The target is MarR, a DNA-binding transcriptional repressor from the Bacteroidota/Chlorobiota group. The site is a largely helical surface with an adjoining loop, where charged and polar side chains surround exposed aliphatic ones. The binder is a nanobody (VHH), numbered sequentially along its chain rather than by an antibody scheme. Every structure and binding outcome described here is computed, not measured.

Target sequence: MFSMKTSENIISDYFSNLEFTLKSYKKHLSSIFDKSSILITPDQWQVLDIIVNHKDIKYSEIAVISGKDIASVNRIIDLLNQKGYVSRQTDPNNRRRVILGVSNDGVKIHKRAGELINIESKKLLDGFKEKRIIKAGKDV

Starting nanobody: EVQLVESGGGLVQAGGSLRLSCAASGSISSFVYIGWYRQAPGKQRVVVASISSGGNIYYSNSVKGRFTISRDNAKNTVYLQMNSLKPEDTAVYYCWLDYEFNYAYWGQGTQVTVSS

A model of the two together, with the target as the first chain:
Amino acid sequence: MFSMKTSENIISDYFSNLEFTLKSYKKHLSSIFDKSSILITPDQWQVLDIIVNHKDIKYSEIAVISGKDIASVNRIIDLLNQKGYVSRQTDPNNRRRVILGVSNDGVKIHKRAGELINIESKKLLDGFKEKRIIKAGKDV
Amino acid sequence: EVQLVESGGGLVQAGGSLRLSCAASGSISSFVYIGWYRQAPGKQRVVVASISSGGNIYYSNSVKGRFTISRDNAKNTVYLQMNSLKPEDTAVYYCWLDYEFNYAYWGQGTQVTVSS
Repeated sequence: MFSMKTSENIISDYFSNLEFTLKSYKKHLSSIFDKSSILITPDQWQVLDIIVNHKDIKYSEIAVISGKDIASVNRIIDLLNQKGYVSRQTDPNNRRRVILGVSNDGVKIHKRAGELINIESKKLLDGFKEKRIIKAGKDV
Repeated sequence: EVQLVESGGGLVQAGGSLRLSCAASGSISSFVYIGWYRQAPGKQRVVVASISSGGNIYYSNSVKGRFTISRDNAKNTVYLQMNSLKPEDTAVYYCWLDYEFNYAYWGQGTQVTVSS
């Protein structure tokens, strides 16, 4: 029987540290994007990546996969469209349906940014490789 | 809630110069990117020049060496000096500002027309 006071403190600190770590990693990726003249943010790339990898995806499905609220997804898609990376067309047979596409420029920036993300993710994985193997055996 | 107002567009002969200004109604201290896009007739909006929050400056290949972006933080204003203008530079030029959390603001655009 565990003390709820002690367990709540440890769990709260863990999630606070995880949130800080994620924010720090996103700032690091933003710096990498900036140095490479990639003029979208990591959050914008995440949404673009989902659209690239999922045919006929709905806004609500993007929100679920990305973990973003629908208002944020809408803002990001509008921005990617205005920058010429994503197209939107109303289905001529269903005016409430929006069909999302990726332009040639959208494919290029998705690939360029994705390569940088892969490099940085591999560096992070190499640093955690031994600890991750031990924790993954327990957490699965 | 940030308004961007462009000025300085117009009609100019090839080889001429124009200076675009973009005044922001609020602080630009928290931007991720600020700069200029343009949209030629029948084409998609494309980046011309930008300043990142880290201070890095970007120019598209088509304008490098001819255009200069700058800013005046005290006036919350960004500028685009456009020299040696060509007919291919004819477009609507949009001031653009990206904030954190994927808020973005665009001006209404200013027409630049370069006659041969």

In the starting model, CDR1 and CDR2 of the nanobody meet target D34 and the loop around target L39, which framework V47 also touches. CDR3 reaches target Q44, R75, I76, L79 and K83, while framework Y37 and W106 lie against the helix bearing target Q82 and K83. Mutations always refer to the nanobody. Each trial is built on and compared with the reference, the best design so far, which is initially the starting nanobody.

## Trial 1

D98Q+F101D+Y103D is expected to be a weaker binder than the reference. The mutations remove the charge with which nanobody D98 pairs with target K83, and replace both aromatic residues near target R75 with acids. An acid might seem a natural partner for arginine, but the variant cannot be placed reliably, so there is no evidence of such a pairing.

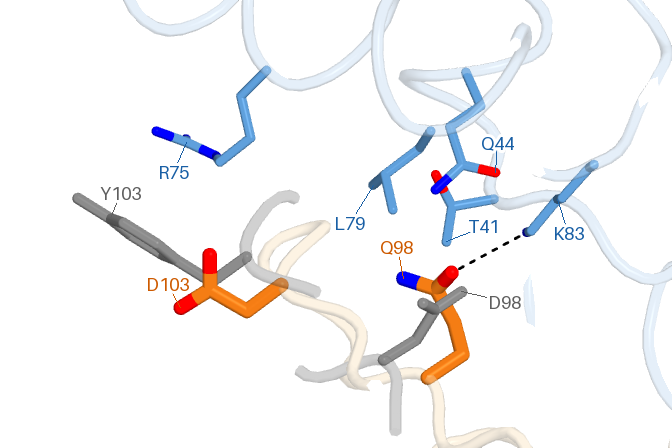
D98Q and Y103D near target Q44, R75, L79 and K83, with old side chains in gray, new ones in orange and target residues in blue. Each close-up shows one of several predicted models, with close polar atoms joined by dashes; the text counts only contacts that most of the models share.

## Trial 2

Y33R+F101Y+N102F gives a large predicted loss, with no dependable binding geometry. In the reference, nanobody Y33 hydrogen-bonds to the backbone of target I38, and nanobody N102 hydrogen-bonds to target Q44 while touching I76. Phenylalanine at 102 is bulkier and cannot make that bond. This is a plausible cost, although the mutations cannot be separated.

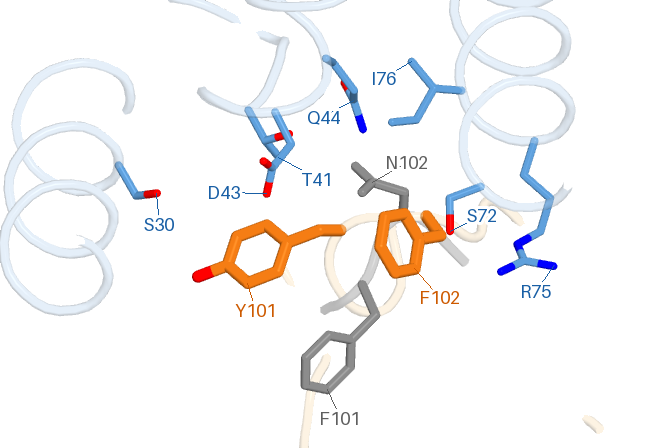
N102F and F101Y near target T41, Q44, R75 and I76.

## Trial 3

Y58S+F101A+Y103H underperforms badly in silico. Nanobody Y58 normally covers target S37 and L39, and Y103 rests against target R75. All three replacements are smaller, and serine in particular offers little surface to a leucine. The position of the variant is too uncertain to show which change matters.

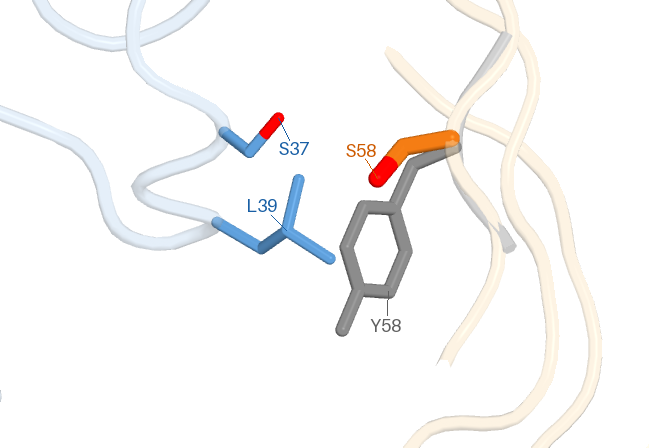
Y58S beside target S37 and L39, with the variant overlaid on the reference pose.

## Trial 4

G54R+D98Y+Y103F is expected to hurt substantially. Nanobody G54 only grazes target D34, and phenylalanine retains the ring at 103. Tyrosine at 98, however, puts a large neutral group where an acid forms a salt bridge with target K83. That may be the costly change, though no trustworthy complex is available to check.

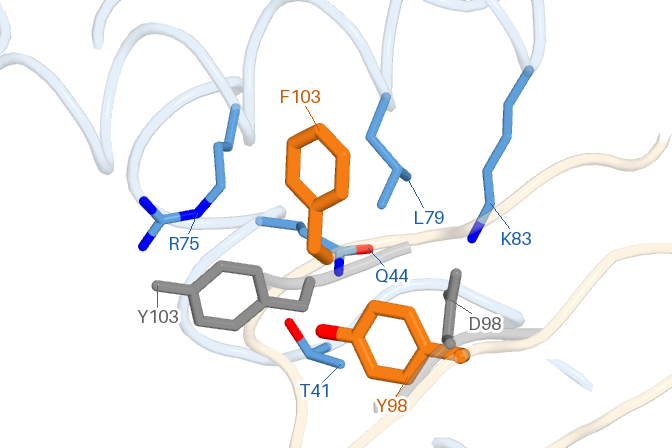
D98Y and Y103F near target Q44, R75, L79 and K83, overlaid on the reference pose.

## Trial 5

For Y33F+N56T+E100S, the predicted loss is large and the placement unresolved. Phenylalanine at 33 lacks the hydroxyl for bonding to the backbone of target I38, and threonine replaces the nanobody amide that bonds to target D34. Nanobody E100 has no stable target contact to lose. Disturbing neighboring polar anchors together could explain the result.

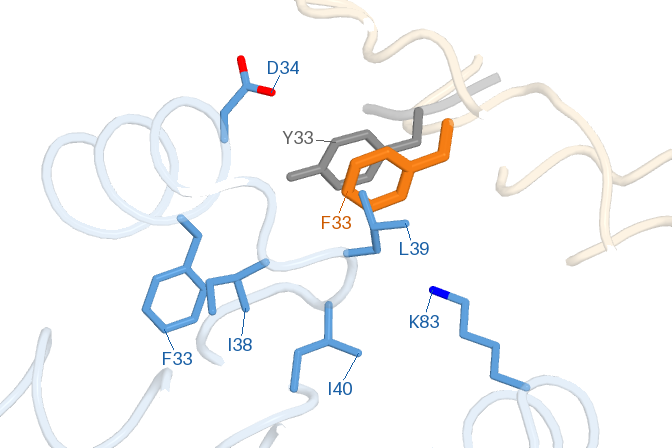
Y33F near the target's F33, D34, I38 and L39.

## Trial 6

Y33F+D98F+Y103S is expected to be a much weaker binder. It gives up the hydroxyl directed at target I38, the charge facing target K83 and the ring against target R75. Phenylalanine at 98 could in principle suit nearby target L79, but the model settles on no clear arrangement that would support this.

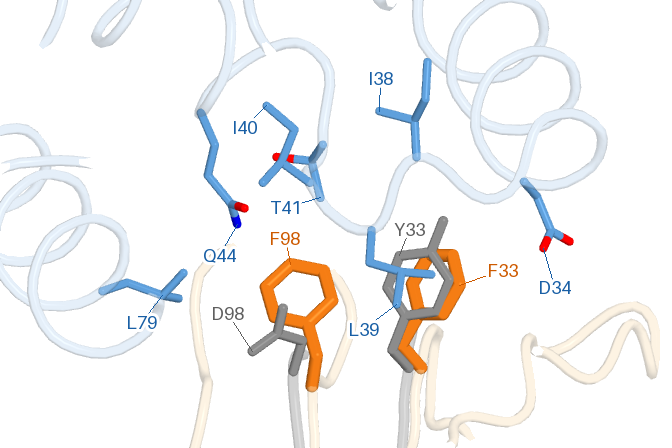
Y33F and D98F near target I38, L39, Q44 and L79, superimposed on the reference pose.

## Trial 7

Y33I+D98T+Y103F falls far short of the reference in silico and has no well-defined orientation. Isoleucine at 33 is chemically compatible with target L39, but its side chain cannot hydrogen-bond to the adjacent backbone. Threonine at 98 stays small and polar without carrying a charge, which suggests that compactness alone may not be enough opposite target K83.

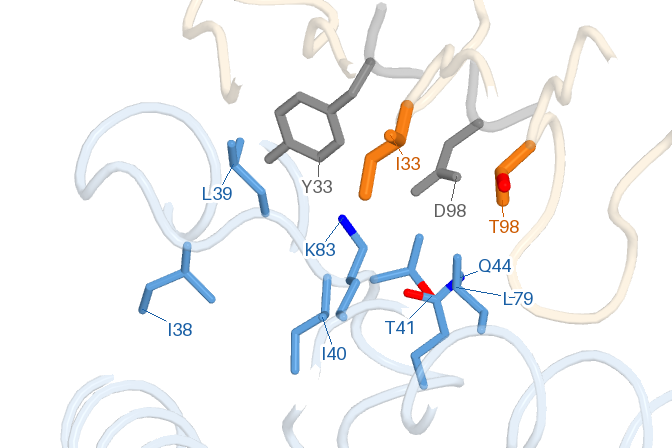
Y33I and D98T near target I38, L39, Q44 and K83.

## Trial 8

Y58E+F101D brings a large predicted loss, again without a reliable complex. Nanobody F101 bonds to target R75 through its backbone, which aspartate also provides. Glutamate at 58, in contrast, replaces the ring covering target S37 and L39 with a charged group. A carboxylate is probably a poor match for this partly hydrophobic patch.

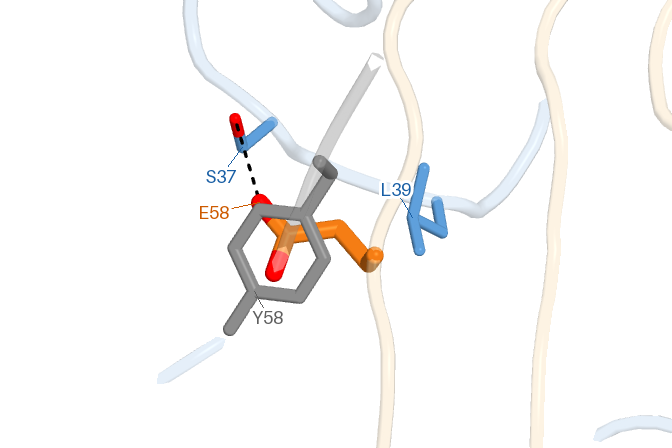
Y58E beside target S37 and L39.

## Trial 9

S52N+Y58F+Y103F is expected to hurt considerably. The changes look mild: both rings survive, and asparagine could still donate a hydrogen bond to target D34 as nanobody S52 does. Even so, the variant docks ambiguously, and the known contacts do not explain the size of the loss.

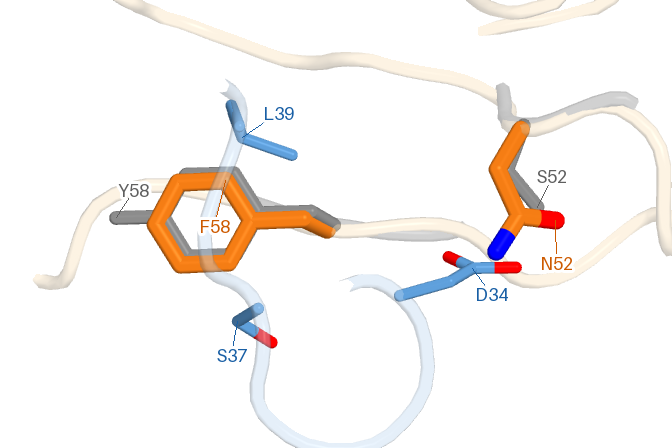
Y58F and S52N near target D34, S37 and L39, overlaid on the reference pose.

## Trial 10

Y58D+Y103T underperforms by a wide margin in silico. Short side chains replace the rings lying against target L39 and R75, and the modelled placement becomes unreliable. As in trial 8, an acid is introduced opposite the target leucine. The recurrence points toward position 58 but does not isolate it.

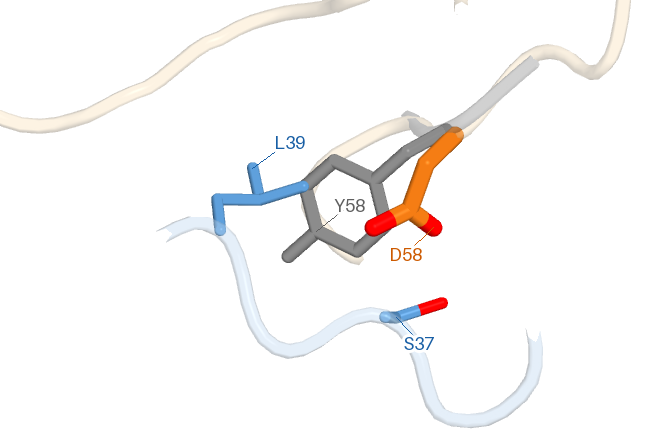
Y58D beside target S37 and L39, superimposed on the reference pose.

## Trial 11

S52F+G54N+F101G is expected to be a far weaker binder. Phenylalanine at 52 removes a hydrogen-bond donor to target D34 and brings a bulky nonpolar ring toward that acid. Exchanging glycines at 54 and 101 may also alter the shapes of CDR2 and CDR3. With no credible docked structure, both explanations remain tentative.

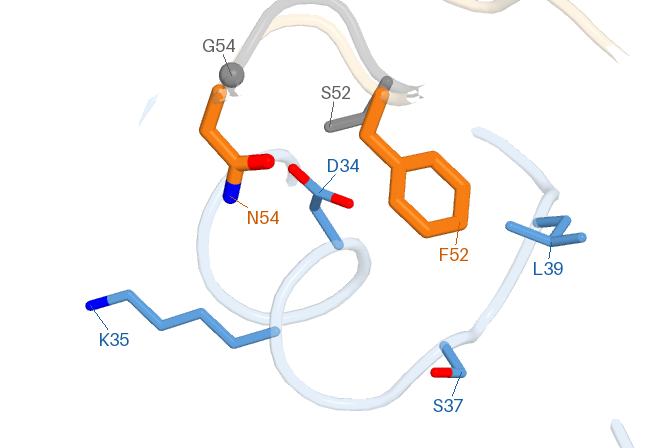
S52F and G54N near target D34, K35, S37 and L39, overlaid on the reference pose.

## Trial 12

G54R+D98Y+Y103W produces a large predicted loss. It differs from trial 4 only in the larger ring at 103, which could offer more surface to target R75 but leaves the placement uncertain. Neither ring rescues a combination that lacks the nanobody's salt bridge to target K83.

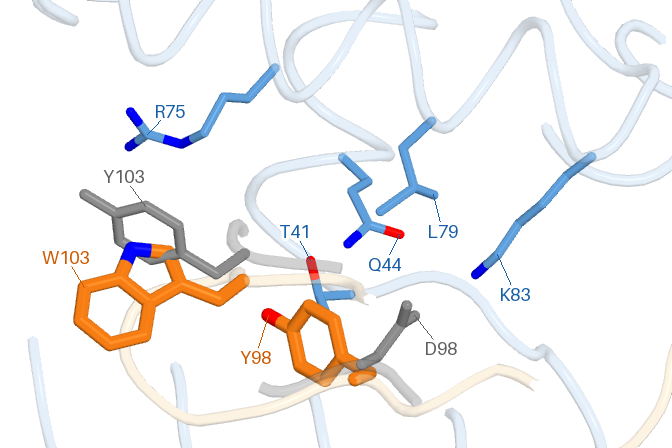
D98Y and Y103W near target Q44, R75, L79 and K83, superimposed on the reference pose.

## Trial 13

Y33R+F101D outperforms the reference in silico and is carried forward. Nanobody R33 trades the tyrosine's bond to the backbone of target I38 for a salt bridge with target D34, while staying in contact with L39. Arginine suits this spot because its aliphatic stem can lie against the leucine as its charged tip reaches the acid. Nanobody D101 keeps the backbone hydrogen bond to target R75, with no salt bridge evident.

Both mutations appear in earlier predicted losses, Y33R in trial 2 and F101D in trials 1 and 8. Those outcomes therefore probably reflect the accompanying changes or the particular combinations.

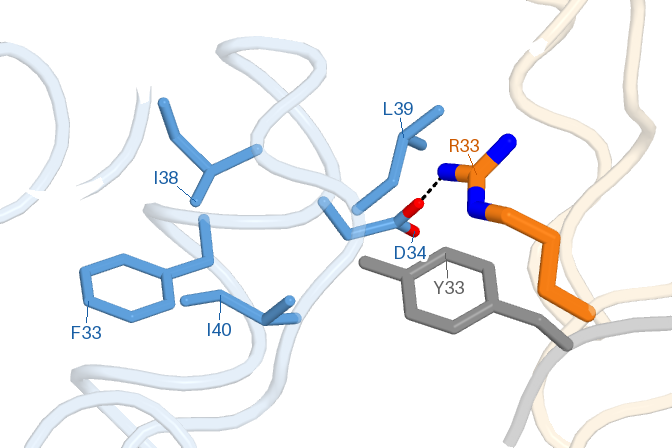
Y33R near the target's F33, D34, I38 and L39.

## Trial 14

N56S+Y103H is expected to hurt relative to the new reference. Nanobody S56 still hydrogen-bonds to target D34, but lacks the close packing that the larger asparagine provides. Nanobody H103 remains against target R75, yet the backbone bond from nearby D101 to that arginine disappears. A looser fit at either location could account for the result, and the reference is retained.

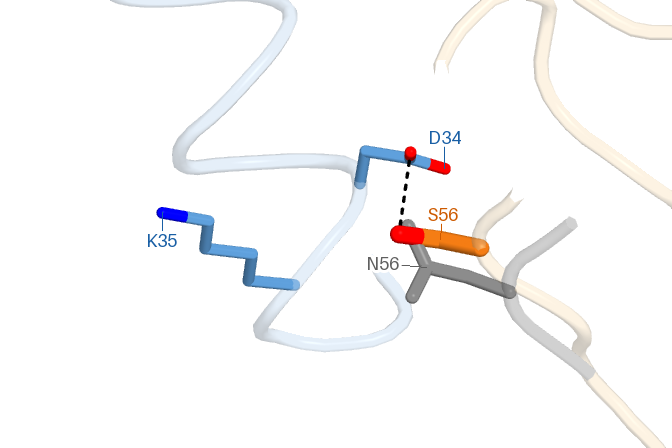
N56S beside target D34 and K35.

## Trial 15

S30N+G54R+D98E gives a predicted gain and becomes the reference. Nanobody R54 reaches a surface that glycine leaves unused, lying against target S31 and forming a salt bridge with target D34. Nanobody E98 preserves the salt bridge to target K83, and its longer side chain also hydrogen-bonds to target Q44 and contacts L79. Nanobody Y103 gains a hydrogen bond to target R75, whereas position 30 still makes no lasting contact.

Positions 54 and 98 are the likely contributors, although their shares are unknown. G54R also appears in trials 4 and 12, where position 98 is neutral and 103 is changed, so the arginine does not guarantee a predicted gain.

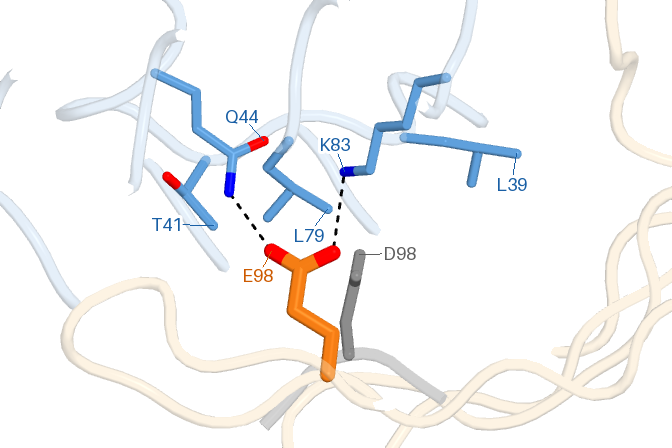
D98E among target L39, T41, Q44, L79 and K83.

## Trial 16

R54G+E98Q is expected to be a much weaker binder, and its location on the target is indeterminate. Glycine removes the arginine that engages target S31 and D34. Glutamine has about the reach of glutamate but cannot form a salt bridge with target K83. Because the trial 13 design is well placed with G54, the lost charge at 98 is the stronger suspect, though it is not tested alone.

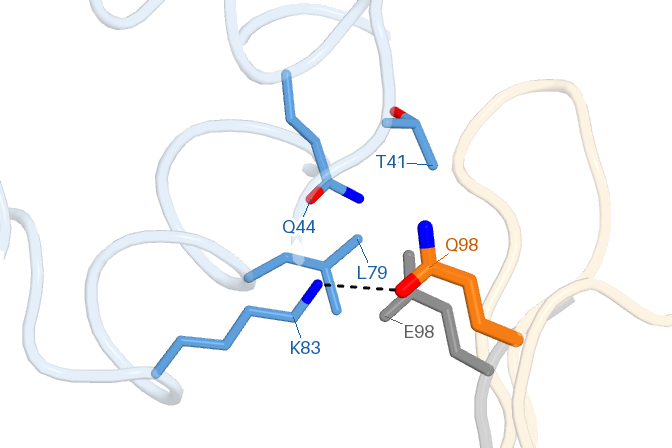
E98Q near target T41, Q44, L79 and K83.

## Trial 17

S52N+N56W+Y58L underperforms in silico, leaving the reference unchanged. Nanobody N52 keeps a hydrogen bond to target D34 and fits closely against it, and L58 still covers target S37 and L39. Nanobody W56, however, leans on target K35 and no longer bonds to D34. Farther away, nanobody N102 loses a hydrogen bond to target T41. The new contacts apparently do not compensate for the lost polar ones.

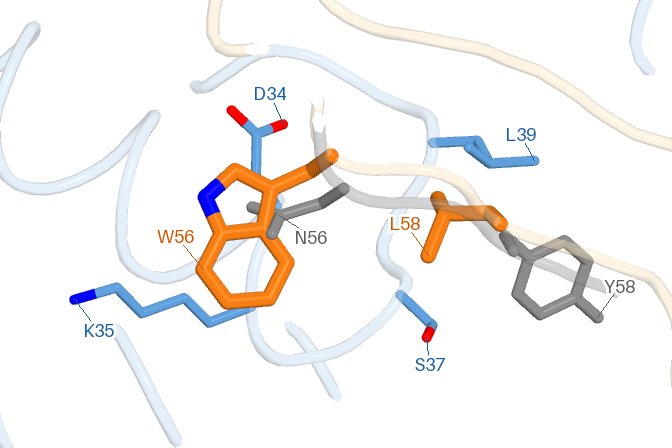
Y58L and N56W near target D34, K35, S37 and L39.

## Trial 18

Y99L+Y103T+A104S is expected to help, and the mutations are kept. Nanobody S104 exchanges the alanine's contact with target L79 for a hydrogen bond to target Q82, an amide well suited to a small hydroxyl. Nanobody T103 gives up the tyrosine's hydrogen bond and only brushes target R75, while position 99 has no persistent contact before or after.

Elsewhere, nanobody R54 extends onto target S30, Y37 leaves target K83, and N102 loses its bond to target T41. This mixed exchange does not fully explain the predicted gain. It does indicate that a ring at 103 is dispensable in this background, despite the predicted loss with Y103T in trial 10.

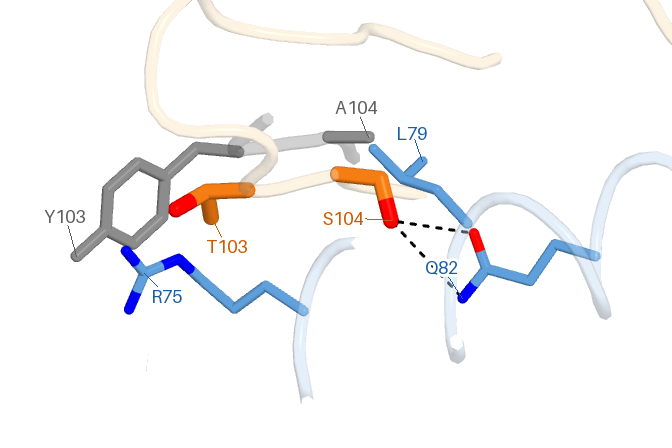
A104S and Y103T near target R75, L79 and Q82.

## Final design and target preferences

The best design overall is that of trial 18, which carries S30N+Y33R+G54R+D98E+Y99L+F101D+Y103T+A104S. Its interface is modelled with confidence, and it is expected to be a much stronger binder than the starting nanobody.

Final nanobody: EVQLVESGGGLVQAGGSLRLSCAASGSISNFVRIGWYRQAPGKQRVVVASISSRGNIYYSNSVKGRFTISRDNAKNTVYLQMNSLKPEDTAVYYCWLELEDNTSYWGQGTQVTVSS

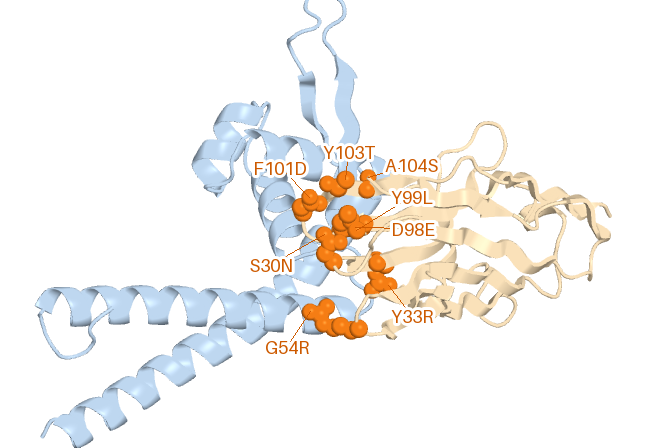
The final complex, with the target in pale blue, the nanobody in pale orange and side chains that differ from the start as orange spheres.

The predictions favor complementary charges at both ends of the site. Target D34 is best served by arginines at nanobody positions 33 and 54, supported by the small hydrogen-bond donors S52 and N56. Target K83 calls for an acid at nanobody position 98, where glutamate also reaches target Q44 and L79. Every variant with a neutral residue there underperforms in silico.

Between these anchors, the favored designs cover target L39 with nanobody V47, Y58 and R33, and retain nanobody N102 against target Q44, I76 and L79. In the final model, nanobody S104 and W106 meet target Q82, while target R75 is held through the backbone of nanobody D101 without needing an aromatic side chain at 101 or 103.

The predictions argue against neutralizing position 98, placing acids or very small residues at 58, and substituting bulky aromatics for the polar residues at 52, 56 and 102. Since every trial combines mutations, these preferences are inferred from patterns across variants rather than established one position at a time.